Researcher: The target is an antibiotic biosynthesis monooxygenase from Anaeromyxobacter.
Target sequence: MTLLTTPLENDPALQFRIDAFEVPEDARAEFEAAMTRNLELLTSLPGFRGHLVFRKTGGPSRFGLVTLAIWESRAALDAAGVAVRAHYERIGFDRAAALARWQVRSELGGYEVLRPPE
Starting binder: SNKELEEFLKVVVKKLGKEYEASKEVQKILFEFLVEALSEPYEKGKSFEELGKIAKKKFINVLEKSKKDGHI

Modelled complex:
């Protein structure tokens, strides 16, 4: 897990990709292996600023795993998505089929820091 | 040569990038992907007309799926 190198509130260009996953127990090992391989790719991409993975510790959420990736800009975030998809095409990974087989439910989103009014 | 393929694909990607509103950063990634993906068909003699059709299909597929998928 990479430490954050920039105070988050000081750079308004930062983009945060936050994905939430419900991963059935019998798919956990395969899903987390795929997640780890993708982290290795992400760390090589321009504009990558850090990555955290959260395990649920309580509460009624169905999502037991949440990932955060931080990008220097919206352009970097969008380009990272393209690079990941291009990589999947190159290696023949059918993401939709894998998620269906694993029965993984997800919620995906990109975010910026909400700044308080003056 | 591969130089001719690259020059062809630079033109194709710029045109598609404008049509699909892809940023310059996205265009660079898709250009590099397409050069790699089309090198073998090019070396085996596919025409630039055929290569252009393949490039457009792959460009659109990667771009559209990237907007819908997570980073896994």
């Amino acid at each position: 897990m990479t430490l954050l190198t920039t105070p988050l509130e000081n750079d308004p260009a930062l983009q945060f990709r936050i994905d939430a996953f419900e991963v059935p127990e019998d798919a956990r090992a395969e899903f987390e292996a795929a997640m780890t391989r993708n982290l290795e790719l992400l760390t090589s991409l321009p504009g990558f600023r850090g990555h955290l993975v959260f395990r649920k510790t309580g509460g009624p959420s169905r999502f037991g795993l949440v990932t955060l990736a931080i990008w220097e800009s919206r352009a970097a975030l969008d380009a990272a998505g393209v690079a990941v998809r291009a990589h999947y095409e190159r290696i023949g990974f059918d993401r939709a089929a894998a998620l269906a087989r694993w029965q993984v439910r997800s919620e995906l989103g990109g975010y910026e820091v909400l700044r308080p009014p003056e | 040569s591969n130089k001719e393929l690259e020059e062809f694909l630079k033109v194709v990607v710029k045109k598609l990038g404008k049509e699909y509103e892809a940023s310059k950063e996205v265009q660079k990634i898709l250009f590099e992907f397409l050069v790699e993906a089309l090198s073998e068909p090019y070396e085996k003699g596919k025409s630039f007309e055929e290569l252009g059709k393949i490039a457009k299909k792959k460009f659109i597929n990667v771009l559209e799926k990237s907007k819908k998928d997570g980073h896994i």
The structures and the binding outcomes discussed here are all computed estimates; none has been measured. Does L30Q, in the binder's helix 2, strengthen how the binder holds onto the target?

Modeller: No, predicted binding stays roughly where it was. Leu30 packs on the target's Val82, and Gln30 does the same. Binder Val62 also picks up Val82. The likely reason is that glutamine, though polar, is long enough to keep this single contact. The starting design remains the current lead.

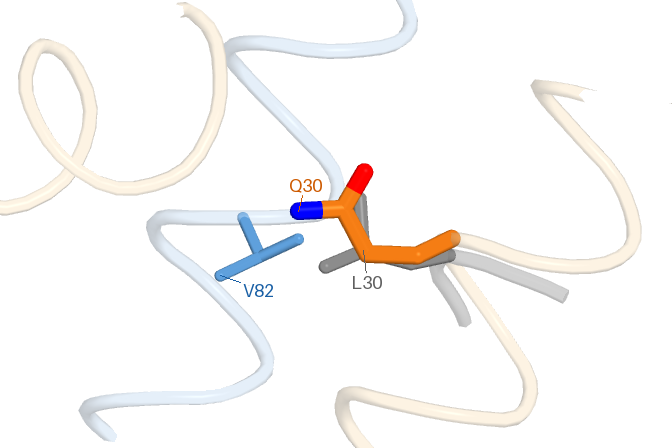
L30Q beside the target's Val82, with the old side chain in gray, the new one in orange and the target's residues in blue. In every panel, a dashed line is a polar contact in that particular model; a bond that most other predictions lack is treated as absent in the text.

Researcher: Next is V26F+K68A+I72L, which touches helix 2, helix 3 and the C-terminal loop. Would this make the binder a weaker one?

Modeller: Yes, a much weaker binder by prediction. In the current lead, Val26 packs on target Ala79 and Val82, Lys68 has only slight contact with Leu108, and Ile72 sits among Phe21, Phe31, Ala34 and Met35. The variant's placement on the target is too uncertain to read new contacts from, so neither the cause nor the edit responsible can be named. The lead is unchanged.

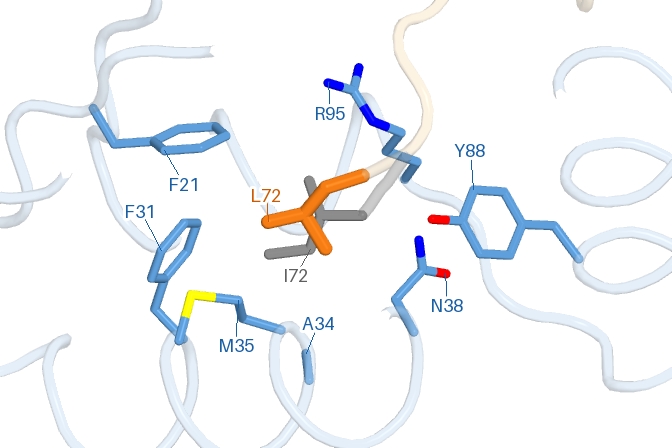
I72L, one of the three edits, near the target's Phe21, Phe31, Ala34 and Met35.

Researcher: Say whether E36Q, in helix 2, hurts or helps the binder's binding to the target.

Modeller: Neither; the two are predicted to be about equal. Glu36 packs on the target's Arg90, and so does Gln36. The edit removes a negative charge beside a positive one, but glutamine is still polar, which probably suits an arginine neighbour well enough. The lead stays as it was.

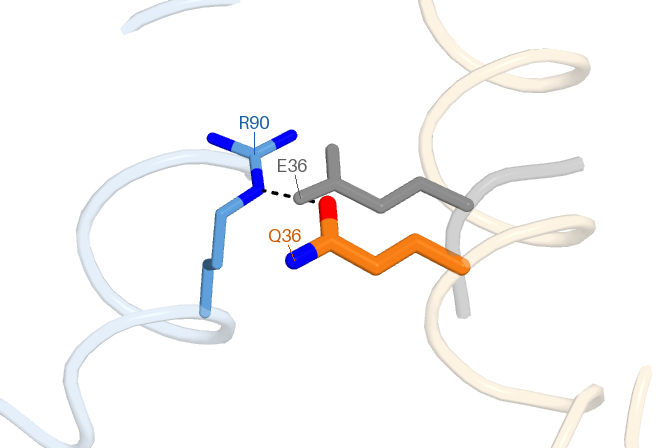
E36Q beside the target's Arg90.

Researcher: Judge the I72W variant, at the binder's last residue: does binding to the target drop?

Modeller: No, it is predicted to climb. Ile72 packs on target Phe21, Phe31, Ala34 and Met35, with backbone hydrogen bonds to Tyr88 and Arg95. Trp72 keeps Phe21, Phe31 and Ala34, trades Met35 for Asn38, and keeps only the Arg95 hydrogen bond. Binder His71 also gains Ala80. A plausible reason is that a large aromatic ring suits this mostly nonpolar, partly aromatic pocket. I72W is carried forward in the new current lead.

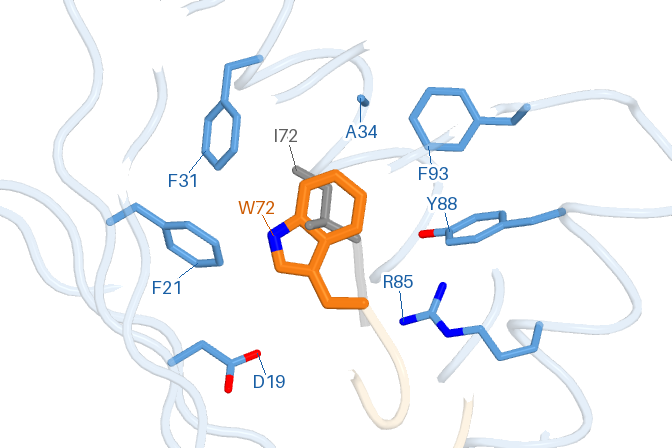
I72W near the target's Phe21, Phe31 and Ala34.

Researcher: Characterise the binding outcome of E36L, made on that lead.

Modeller: Impaired binding, by prediction. Glu36 both packs on the target's Arg90 and forms a salt bridge with it; Leu36 only packs. Glutamine was tolerated here, so losing the charge may matter less than losing all polarity: leucine offers arginine neither a charge nor a hydrogen bond. Glu36 stays.

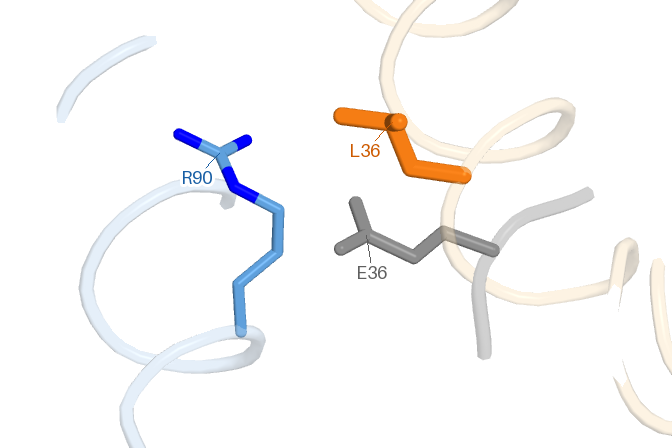
E36L beside the target's Arg90.

Researcher: Does I29H+K65N, one edit in helix 2 and one in helix 3, strengthen how the binder holds onto the target?

Modeller: No, predicted binding gets weaker. Ile29 packs on target Ala79, Val82 and Ala83, while His29 keeps only Ala83. Lys65 packs on Arg85 and pairs with Glu89; Asn65 keeps the packing but, being uncharged, loses the salt bridge. Binder Asp69 also loses its salt bridge with Arg95, although His71 gains Leu77. Either edit could be to blame. The lead is unchanged.

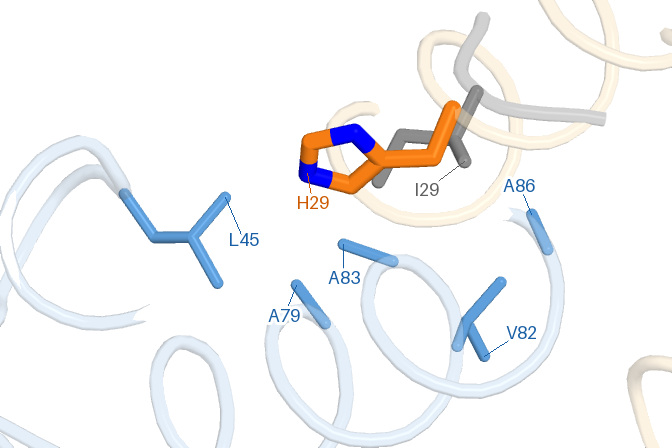
I29H, one of the two edits, near the target's Ala79, Val82 and Ala83.

Researcher: I was wondering whether V62D+H71M, in helix 3 and the C-terminal loop, makes this a weaker binder of the target.

Modeller: Yes, and by a wide margin in the predictions. Val62 packs on target Arg85 and Ala86. His71 packs on Arg17, Leu42, Trp71, Ala80 and Val84, with a backbone hydrogen bond to Asn38. The modelled position of the variant can't be trusted, so what replaces those contacts is unknown, and the two edits can't be separated. Neither is kept.

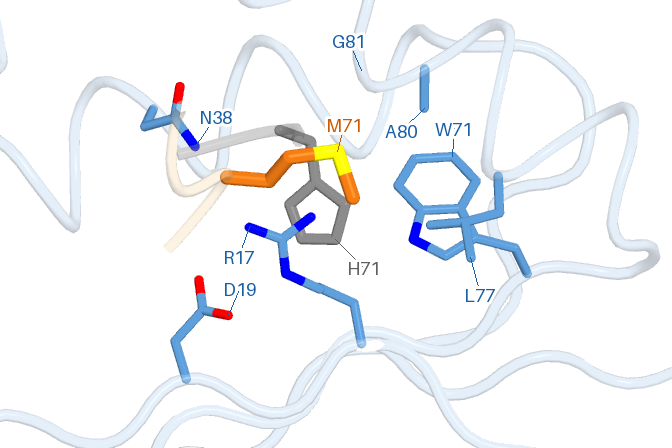
H71M, one of the two edits, near the target's Arg17, Trp71, Leu77 and Ala80.

Researcher: Say whether F33W+K65Y+S66G, one edit in helix 2 and two in helix 3, hurts or helps.

Modeller: It hurts, according to the predictions. Trp33 keeps Phe33's packing on target Ala86 and Glu89 and adds Arg90. Tyr65 still packs on Arg85 but loses lysine's salt bridge with Glu89. Gly66, with no side chain, leaves only faint contact with Gly81 and Val82, where Ser66 packed. Binder Asn61 loses its hydrogen bond to Glu89, and Asp69 its packing and salt bridge with Arg95. The losses outnumber the gains, but no single edit can be blamed. The lead holds.

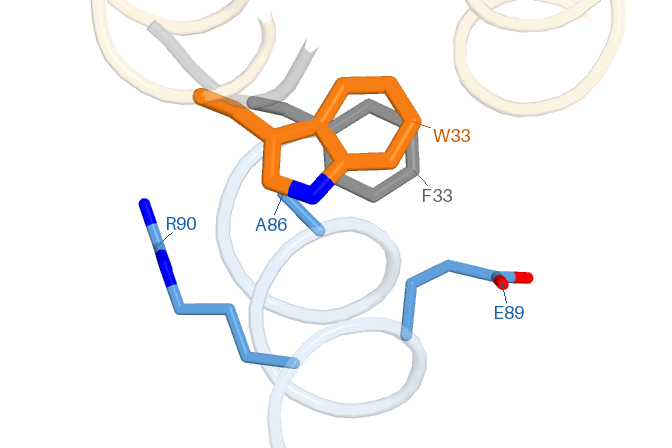
F33W, one of the three edits, near the target's Ala86, Glu89 and Arg90.

Researcher: Judge the I29V variant, in helix 2: does binding to the target drop?

Modeller: No, it is predicted to hold steady. Val29 gives up Ile29's contact with target Ala79 but keeps Val82 and Ala83, while binder Glu25 and Val26 gain contacts with Ala75 and Asp78. Valine is smaller but still nonpolar, which probably suffices beside these small nonpolar residues. Ile29 stays in the lead.

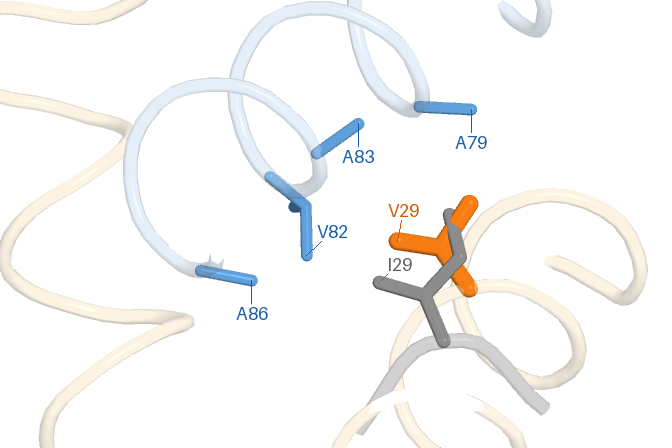
I29V near the target's Ala79, Val82 and Ala83.

Researcher: Characterise the binding outcome of I29Y+S66A+H71N, spread over helix 2, helix 3 and the loop.

Modeller: Severely impaired binding, by prediction. Tyr29 swaps target Val82 for Leu45. Ala66 swaps Gly81 for Arg85. Asn71 loses all of His71's packing and is left with a backbone hydrogen bond to Arg85. Asp69 loses its contacts with Arg17 and Arg95, though Gly70 and Trp72 gain some. The emptied position 71 is the most visible loss, but the edits came together, so that is only a suspicion. None is kept.

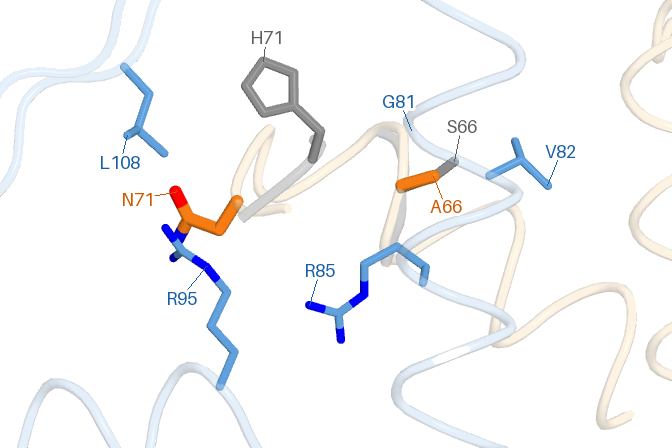
S66A and H71N, two of the three edits, near the target's Gly81, Val82, Arg85 and Arg95, with the old binder laid onto the new pose.

Researcher: Does G70I+H71G+W72V, which rewrites the end of the loop, strengthen how the binder holds onto the target?

Modeller: No, predicted binding gets weaker. Ile70 gains packing and a backbone hydrogen bond with target Arg95, where Gly70 made only slight contacts. Gly71 loses His71's packing, and Val72 keeps just Ala34 of Trp72's four packing partners. The likely reason is lost side-chain bulk at 71 and 72, though the shares can't be divided. Trp72 stays in the lead.

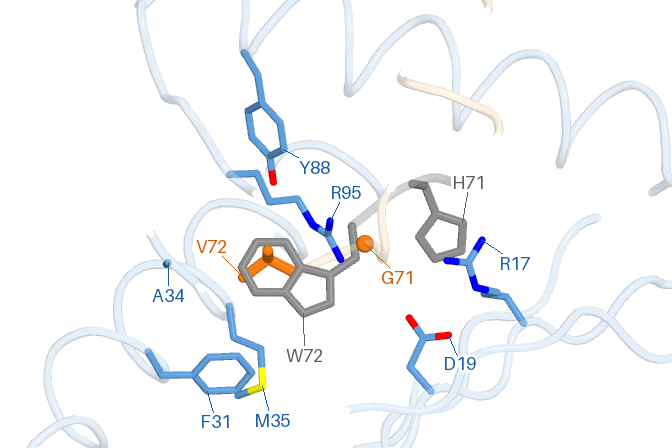
H71G and W72V, two of the three edits, near the target's Phe31, Ala34, Met35 and Arg95.

Researcher: Would N61D+G70V+H71G, in helix 3 and the loop, make this a weaker binder?

Modeller: Not weaker; stronger, in the predictions. Val70 packs on target Val84, Arg85 and Tyr88, with backbone hydrogen bonds to Arg17 and Arg95. Gly71 gives up His71's packing for a backbone hydrogen bond to Arg95. Asp61 replaces a hydrogen bond to Glu89 with an unfavourable like charge, and Lys65 loses its salt bridge there. Val70's new nonpolar surface is the likeliest source of the gain, though this variant alone can't prove it. All three edits join Trp72 in the new current lead.

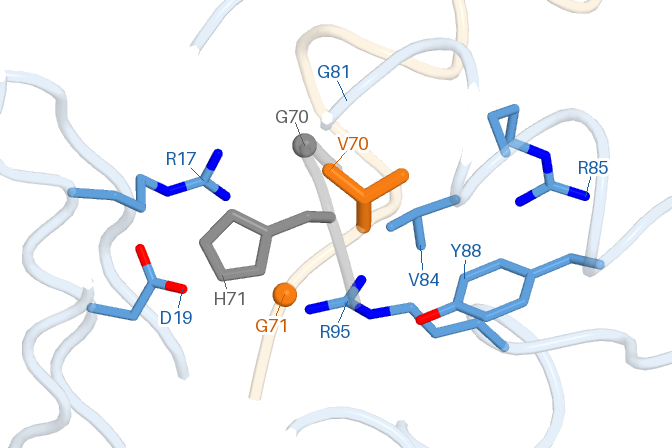
G70V and H71G, two of the three edits, near the target's Arg17, Val84, Arg85, Tyr88 and Arg95, with the old binder laid onto the new pose.

Researcher: Say whether W72I, made on this lead, hurts or helps.

Modeller: It is predicted to hurt. Trp72 packs on target Phe31, Ala34, Met35, Asn38, Phe93 and Arg95. Ile72 keeps most of these and adds Leu99, but loses Asn38 packing. Elsewhere, Asp69 loses packing on Arg95 and Val70 on Arg85, while Lys65 regains its salt bridge with Glu89. The loss of aromatic surface is a reasonable explanation. Trp72 stays.

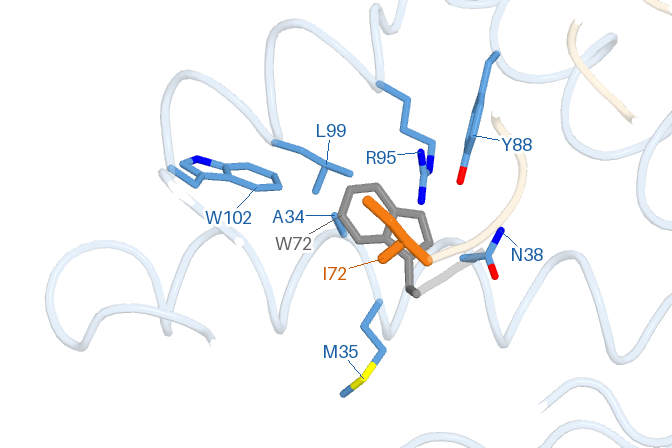
W72I near the target's Ala34, Met35, Asn38, Arg95 and Leu99.

Researcher: Judge V70G+G71F+W72I, three neighbouring loop edits: does binding drop?

Modeller: Yes, it is predicted to drop. Gly70 loses Val70's packing and backbone hydrogen bonds. Phe71 packs widely, on target Arg17, Leu42, Ala69, Trp71, Leu77, Ala80, Gly81 and Val84, and Ile72 reaches Phe21, Phe31 and Met35. Those many new contacts evidently don't make up the difference, and the contact list alone doesn't show why. The lead is unchanged.

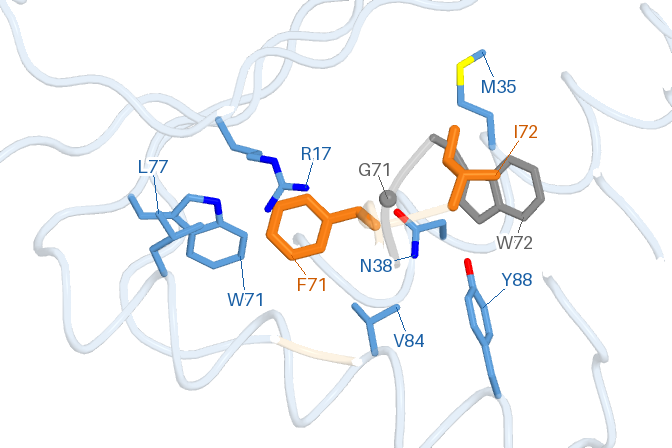
G71F and W72I, two of the three edits, near the target's Arg17, Met35, Trp71, Leu77 and Val84.

Researcher: Characterise the binding outcome of V70G alone.

Modeller: Impaired binding, by prediction. Val70's packing on target Val84, Arg85 and Tyr88 disappears, as do its backbone hydrogen bonds to Arg17 and Arg95. Asp69 and Gly71 each lose a backbone hydrogen bond too, while Lys65 regains its salt bridge with Glu89. With only one edit, the loss belongs to position 70, probably because glycine has no side chain to pack. Val70 stays.

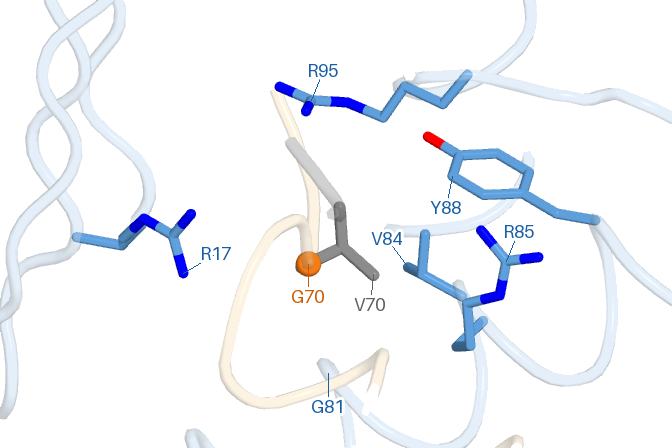
V70G near the target's Arg17, Val84, Arg85, Tyr88 and Arg95.

Researcher: Does E25D, in helix 2, strengthen how the binder holds onto the target?

Modeller: No, predicted binding gets weaker. Both Glu25 and Asp25 only graze target Ala79. The differences appear in the loop: Asp69 loses its backbone hydrogen bond to Arg85 and its packing on Arg95, and Val70 loses its backbone hydrogen bond to Arg17. Nothing in the contacts explains how so small an edit in helix 2 would cause that. Glu25 stays.

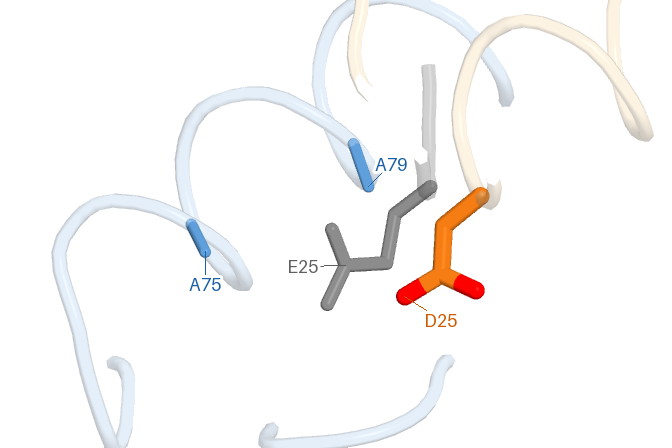
E25D near the target's Ala75 and Ala79.

Researcher: Would G71F+W72I, with Val70 left in place, make this a weaker binder of the target?

Modeller: Not weaker; stronger, by prediction. Phe71 takes over much of Trp72's pocket, packing on target Phe21, Phe31, Met35, Asn38, Phe93, Arg95 and Leu99, with backbone hydrogen bonds to Asn38 and Tyr88. Ile72 moves to Arg17, Leu42, Leu77, Gly81 and Val84. An aromatic ring therefore still fills the aromatic pocket, which may be why isoleucine now works at 72. Both edits are carried forward.

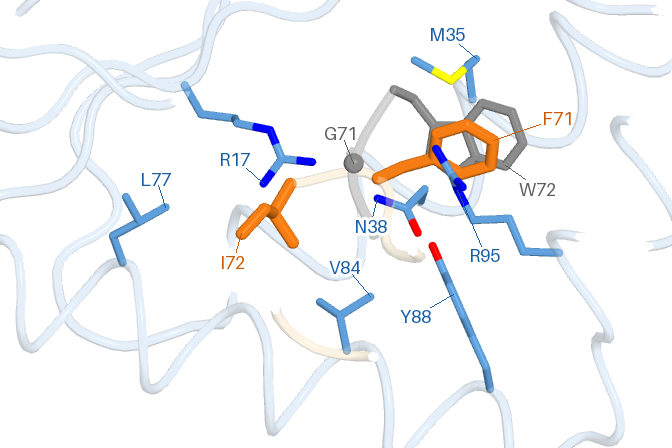
G71F and W72I near the target's Arg17, Met35, Asn38, Leu77, Val84 and Arg95, with the old binder laid onto the new pose.

Researcher: Which design is the overall best, then?

Modeller: This last one, predicted to bind far better than the start. It differs from the start by N61D+G70V+H71F, with position 72 back to isoleucine.
Final binder: SNKELEEFLKVVVKKLGKEYEASKEVQKILFEFLVEALSEPYEKGKSFEELGKIAKKKFIDVLEKSKKDVFI

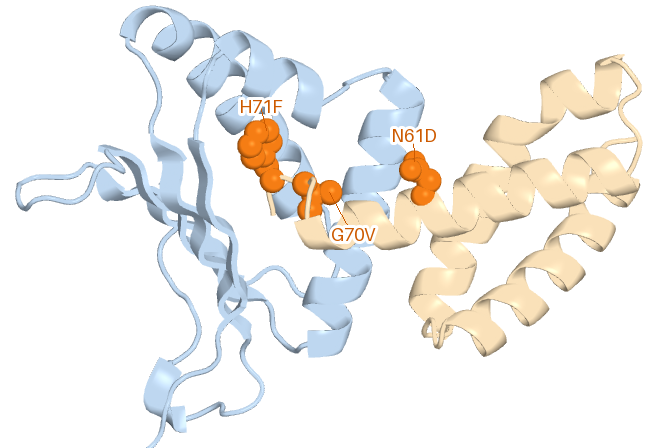
The whole final complex, with the target in pale blue, the binder in pale orange and the side chains that differ from the start as orange spheres.

Researcher: What does this target want from a binder?

Modeller: The predictions favor a loop end that fills two nonpolar areas. Val70 is the clearest lesson: glycine there is worse both alone and alongside Phe71 and Ile72. Positions 71 and 72 should be chosen as a pair. Trp72 beats Ile72 when His71 or Gly71 precedes it, yet Phe71 with Ile72 does better still, provided Val70 is present. One aromatic residue belongs near target Phe31 and Met35.

In helix 2, position 29 favors a medium-sized nonpolar side chain, either isoleucine or valine; histidine and tyrosine appear only in weaker combinations. Position 36 should stay polar beside Arg90, as glutamate or glutamine. Position 30 tolerates leucine or glutamine, and Glu25 is better left alone.

Asp69 is never edited, but its salt bridges with target Arg85 and Arg95 make it sensible to keep. Lys65 is less certain: its replacements came in weaker combinations, yet the best design lacks its salt bridge with Glu89. Asp61 sits near that same glutamate, and its own effect is untested, so it is no model to copy. The predictions also advise against stripping bulk from the loop without replacing it nearby, and V62D is a risk, though it was tried only together with H71M.